Biochemist: The target is the YvlB N-terminal domain-containing protein from a Bacillota bacterium: MALSRETMQILEMLSEGKISVEESAKLLEAIQAVEQNRPQKAKTVLVKITEQGKEITNLKIPVKFANLFWRFIPKELQAQIDIELILAQIEAGAVGQLIEIEQKDSDRRIDISLE

The starting design is a 77-residue minibinder: QEKYISLLSAFAIVFEGFMNLYEENPGRKSFSKKEKKKFKKKTKKLLKKYSFSKKEKKRILKITKKLFEGFDELMNQ

What does the site look like?

Structural biologist: On the target, strands carrying I49 and L59 lie beside a helix bearing F65, L68, F69 and F72. The binder's first helix spans both, while its third meets the helical side and forms salt bridges to target R71 and E76. Every structure and outcome here is a computational estimate, not a measurement.

Biochemist: Is R59->K something I'd regret ordering?

Structural biologist: Not really; predicted binding is unchanged. Lysine keeps the charge but loses arginine's salt bridge to target E76, suggesting that this bridge is dispensable. We keep the parent sequence.

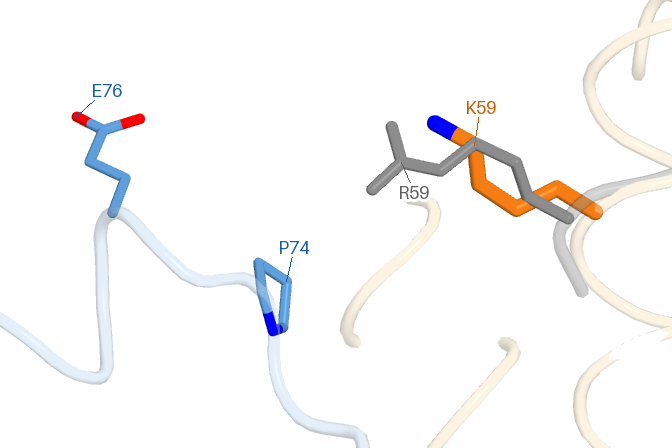
R59->K near target P74 and E76, with the old side chain gray, the new one orange and target residues blue. Only one of the repeated predictions is pictured each time, with dashes for its possible hydrogen bonds; the text counts only contacts that most of the models share.

Biochemist: Does I5->W + A12->V + E16->K make it bind better?

Structural biologist: Yes, predicted binding goes up. Where isoleucine only grazed the target, W5 lies against I49 and R108 through I110. V12 reaches target V47, I49, L59 and F69, and K16 trades a hydrogen bond to target T57 for one to the N58 backbone. Added nonpolar burial plausibly outweighs the lost hydrogen bonds to target E51. This variant becomes the parent sequence.

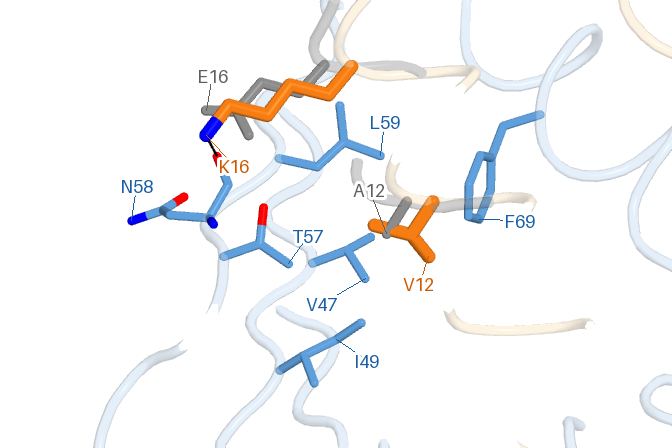
A12->V and E16->K beside target I49, N58, L59 and F69.

Biochemist: Does Q1->S + K40->I + F71->Y + L74->V tend to improve or spoil binding?

Structural biologist: It tends to improve it in the predictions, so all four are carried forward. Y71 stays against target F65, and V74 touches K64 as well as F65. S1 gives up a backbone hydrogen bond to target Q103, while W5 gains a hydrogen bond to that residue. Position 40 stays off the interface. No single substitution can take the credit.

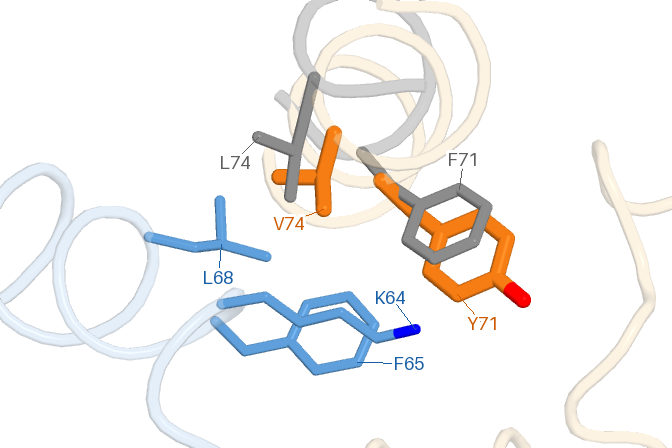
L74->V and F71->Y near target K64, F65 and L68.

Biochemist: Suppose L7->T + V12->Y + L67->I were introduced. What would happen?

Structural biologist: Binding is predicted to weaken sharply. T7 still touches target P74, but Y12 exchanges valine's hydrophobic partners for T57, and both I67 and binder F15 lose target L68. Tyrosine may be too large for valine's niche.

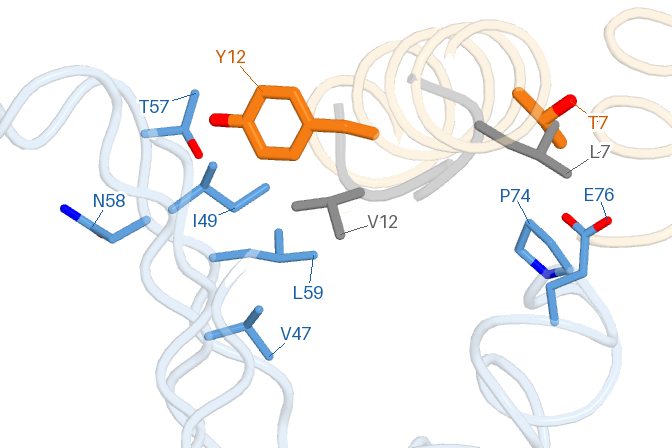
V12->Y and L7->T with target I49, T57, L59 and P74.

Biochemist: Estimate whether S9->A + R59->N + Y71->P improves, impairs or maintains binding.

Structural biologist: It likely impairs it severely. A9 and N59 make no lasting target contact, and P71 meets target L68 instead of F65. Since R59->K loses the same salt bridge harmlessly, I suspect the proline, which removes an aromatic ring and can distort a helix.

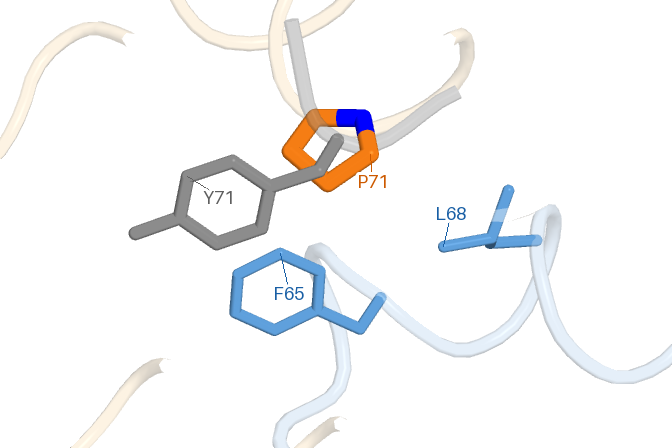
Y71->P beside target F65 and L68.

Biochemist: Does Y22->M + L67->I + E73->V sacrifice binding strength?

Structural biologist: Yes, a great deal of predicted strength. M22 keeps target F65 but loses tyrosine's hydrogen bond and packing with K64. V73 cannot form the salt bridge to target R71, and I67 again loses L68. Any of these could matter.

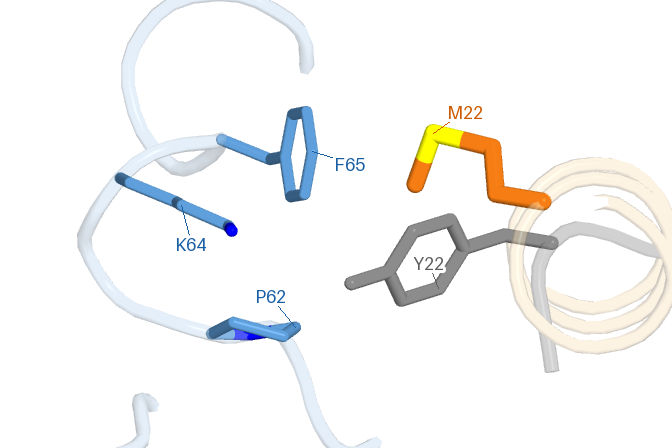
Y22->M near target P62, K64 and F65.

Biochemist: Would I regret ordering L7->W + M19->R + K66->E + E73->P?

Structural biologist: Probably; modelled binding gets far worse. W7 keeps target P74, but R19 leaves the hydrophobic patch of target L59, I61 and F65 to hydrogen-bond with the K60 backbone. E66 loses target F72 and P73 loses R71. A charge at a greasy site and a proline in a helix are both plausible causes.

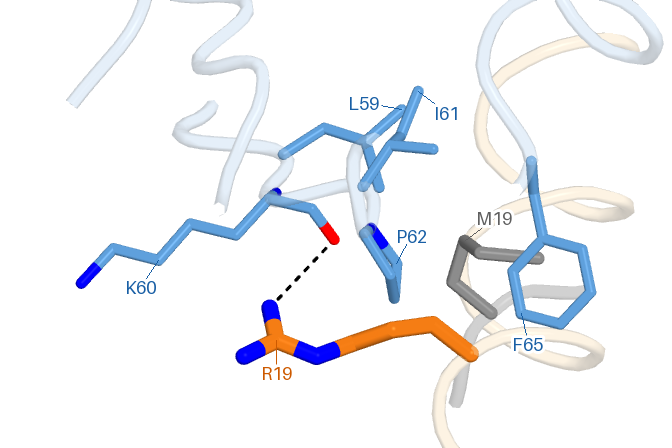
M19->R beside target L59, K60, I61 and F65.

Biochemist: Quick question: does L8->R + K16->L + K66->F bind better?

Structural biologist: No, it is predicted to bind far worse, and no reliable bound arrangement emerges. In the parent sequence, L8 rests on target L77 and I110, K16 bonds to the N58 backbone, and K66 touches F72. Arginine may be ill-suited to leucine's nonpolar surroundings, but that is conjecture.

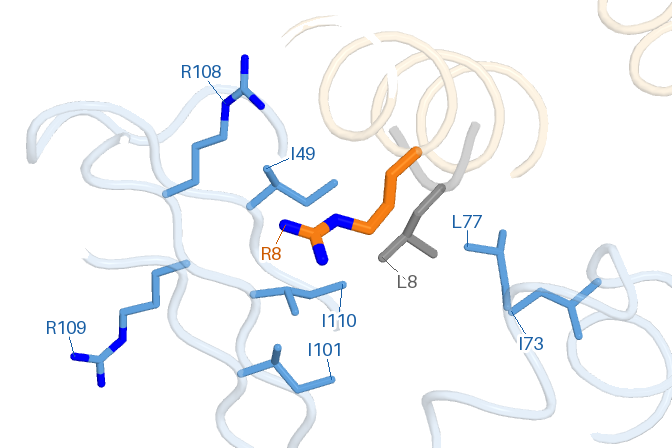
L8->R laid onto the parent sequence's pose, near target I49, L77 and I110.

Biochemist: Does L8->A + F11->T + V12->T + F15->V help or spoil binding?

Structural biologist: It is predicted to spoil it badly. A8 loses target L77 and I110, T11 retains only F72, T12 loses I49 and F69, and V15 loses I61 and L68. Smaller or more polar side chains probably leave this hydrophobic surface underfilled.

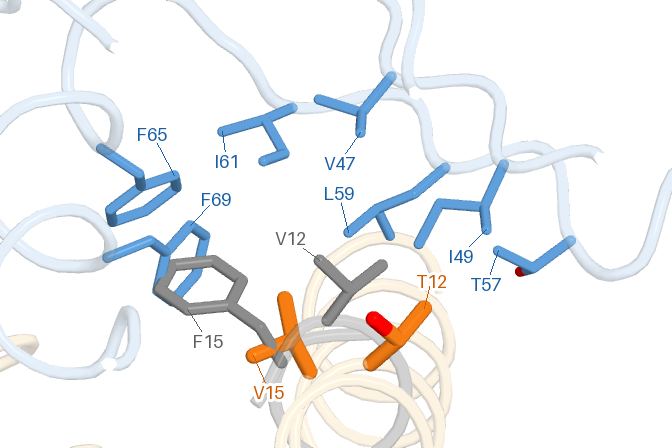
F15->V and V12->T with target I49, L59, I61 and F69.

Biochemist: What would happen with E2->K + Y4->L + W5->F?

Structural biologist: Probably little change at all, so the parent sequence stays. K2 loses the salt bridge to target R108, while L4 keeps L77. F5 cannot hydrogen-bond to target Q103 but covers much of tryptophan's patch, suggesting that aromatic packing is what counts there.

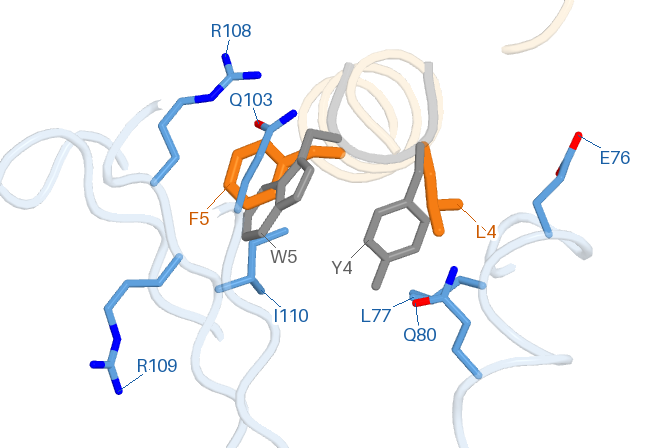
W5->F and Y4->L near target L77, Q103, R108 and I110.

Biochemist: What is your estimate for L7->V + F15->Y + E73->G?

Structural biologist: It likely impairs binding. V7 adds target L77, but G73 forfeits the R71 salt bridge and may loosen its helix. Y15 hydrogen-bonds to the target F69 backbone while losing I61 and L68, so its hydroxyl may pull the ring out of place.

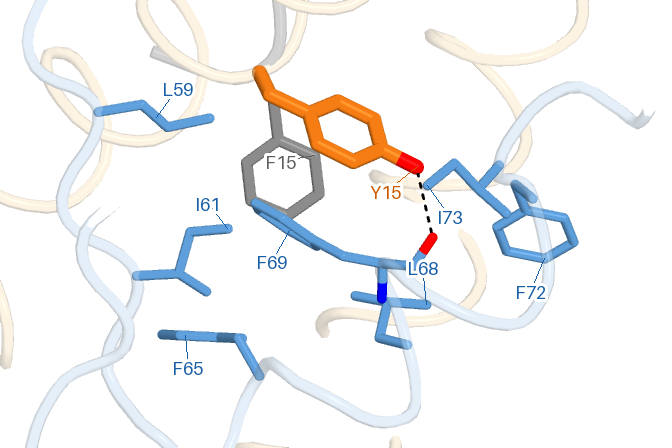
F15->Y among target L59, I61, L68 and F69.

Biochemist: Does Y4->M + F15->I + Y71->W cost binding strength?

Structural biologist: Yes, the predicted loss is large. M4 keeps tyrosine's partners and W71 adds target L68, but I15 loses L68 and binder Y22 loses its hydrogen bond to target K64. Isoleucine may fill the space less well than phenylalanine, or tryptophan may crowd its neighbors.

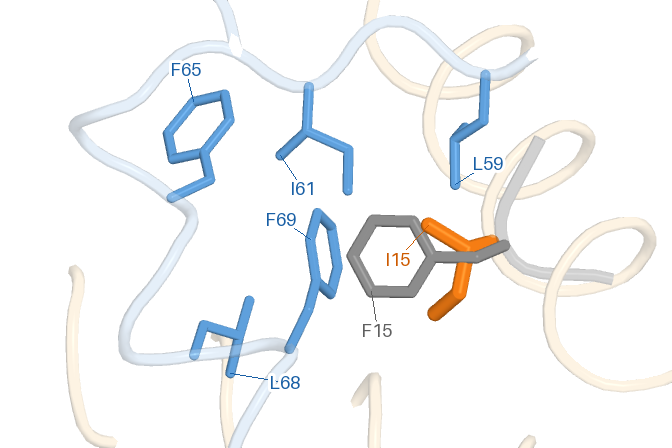
F15->I among target L59, I61, L68 and F69.

Biochemist: Is T43->V an order I'd regret?

Structural biologist: No, it improves predicted binding and joins the parent sequence. Neither residue touches the target from this spot in the binder's second helix. Elsewhere, binder L7 and F11 gain target L77 while L8 loses it. Valine might stabilize the binder's fold; the contacts don't explain the gain.

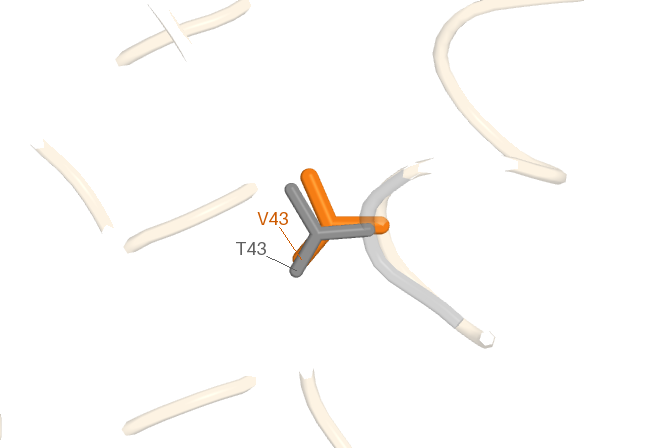
T43->V, with no target residue close enough to draw.

Biochemist: Does K3->R + Y4->K + S9->V make it bind better?

Structural biologist: No, computed binding stays about the same, and we keep the parent sequence. Position 3 remains off the interface. V9 packs against target I49, which serine only brushed, but K4 touches E76 in place of tyrosine's packing and backbone hydrogen bond with L77. These effects may cancel.

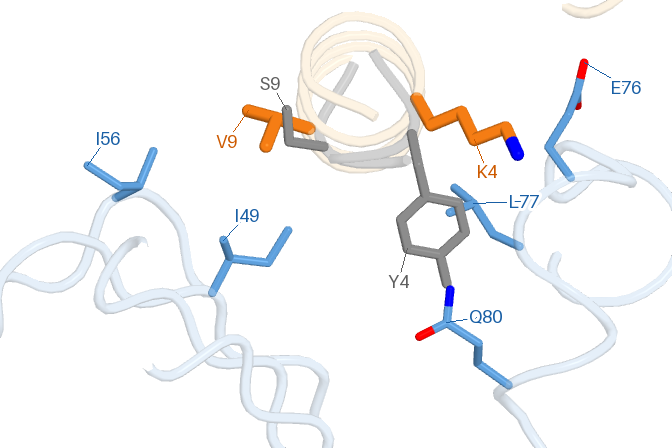
Y4->K and S9->V near target I49, E76 and L77.

Biochemist: Does Y4->K + S9->V + K49->G tend to improve or spoil it?

Structural biologist: It tends to improve predicted binding, giving a new parent sequence. V9 again meets target I49, and K4 now rests on L77, though without tyrosine's hydrogen bond. Binder position 49 touches the target neither before nor after. This variant differs from the previous one only at binder positions 3 and 49, so the advantage is presumably indirect.

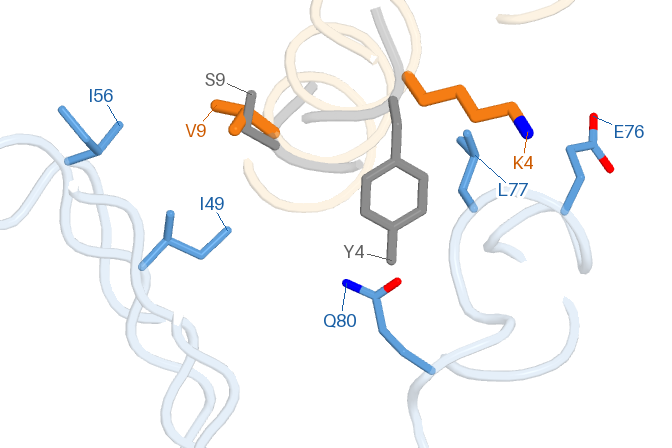
Y4->K and S9->V near target I49, E76 and L77.

Biochemist: Suppose we introduced L8->M + V12->H + M19->Y?

Structural biologist: Binding would probably weaken greatly. M8 adds target I110, H12 touches more of the strands and hydrogen-bonds to T57, and Y19 trades L59 for P62. However, binder F11 and V14 lose target F72. The bulkier residues may shift the helix, offsetting their new contacts.

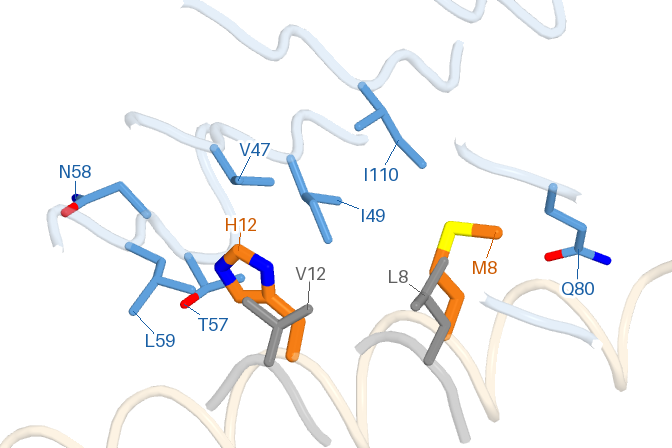
V12->H and L8->M with target I49, T57, L59 and I110.

Biochemist: Would E2->K + S6->L + G27->E + R59->L improve, impair or maintain binding?

Structural biologist: It likely impairs it. K2 loses the salt bridge to target R108, and L59 on the binder loses target P74 and E76. Positions 6 and 27 remain out of contact. Each bridge has been lost before without a predicted cost, so losing both, or replacing the loop glycine, might be responsible.

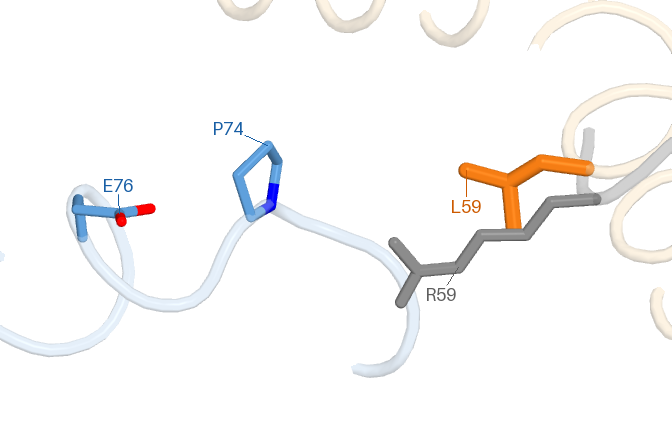
R59->L near target P74 and E76.

Biochemist: Does V14->T sacrifice strength?

Structural biologist: No, predicted strength is preserved. Threonine has nearly valine's shape and still sits against target F72, so a hydroxyl seems tolerable here. The parent sequence keeps valine.

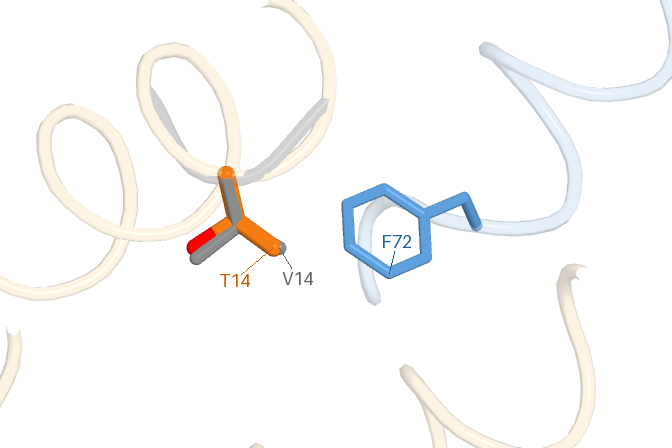
V14->T beside target F72.

Biochemist: Would I regret ordering E2->G?

Structural biologist: Not really; expected binding is unchanged, and the parent sequence stays. Glycine gives up the salt bridge and hardly reaches target R108, so that charge pair appears to add little.

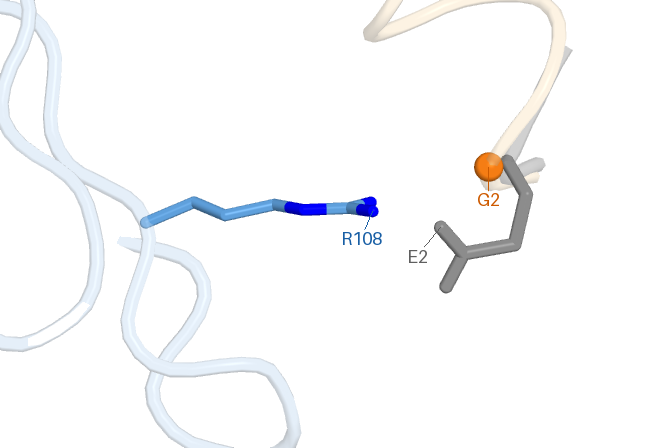
E2->G beside target R108.

Biochemist: Which design comes out best overall?

Structural biologist: The one combining Q1->S + Y4->K + I5->W + S9->V + A12->V + E16->K + K40->I + T43->V + K49->G + F71->Y + L74->V. It is predicted to bind far better than the starting design, with a confidently modelled interface.

Its sequence is: SEKKWSLLVAFVIVFKGFMNLYEENPGRKSFSKKEKKKFIKKVKKLLKGYSFSKKEKKRILKITKKLFEGYDEVMNQ

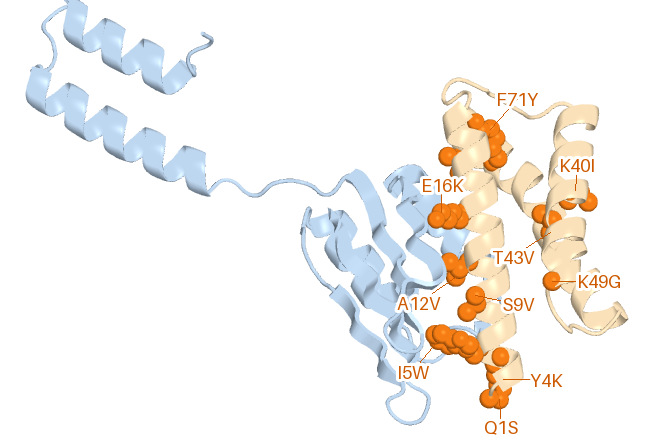
The final complex, with the target pale blue, the binder pale orange and side chains that differ from the start as orange spheres.

Biochemist: So what does this target want from a binder?

Structural biologist: The predictions favor a well-fitted hydrophobic face on the binder's first helix. That means an aromatic at 5 against target I49, R108 and I110, leucine at 8 against L77, and compact valines at 9 and 12 against I49. Phenylalanines at 11 and 15 cover the target from L59 and I61 across to F72 and L77, and methionine at 19 meets F65.

Around that core, the favored design has K16 bonding to the target N58 backbone, Y22 to target K64 and E73 to target R71, with binder L67, Y71 and V74 covering the target helix. The salt bridges from binder positions 2 and 59 each look optional, and noncontacting positions such as 43 can matter.

The predictions argue against rings at 12, replacing F15, shrinking the hydrophobic core, putting charges at 8 or 19, and prolines in the third helix. Those warnings come from combined substitutions, so the blame on any one position remains an inference.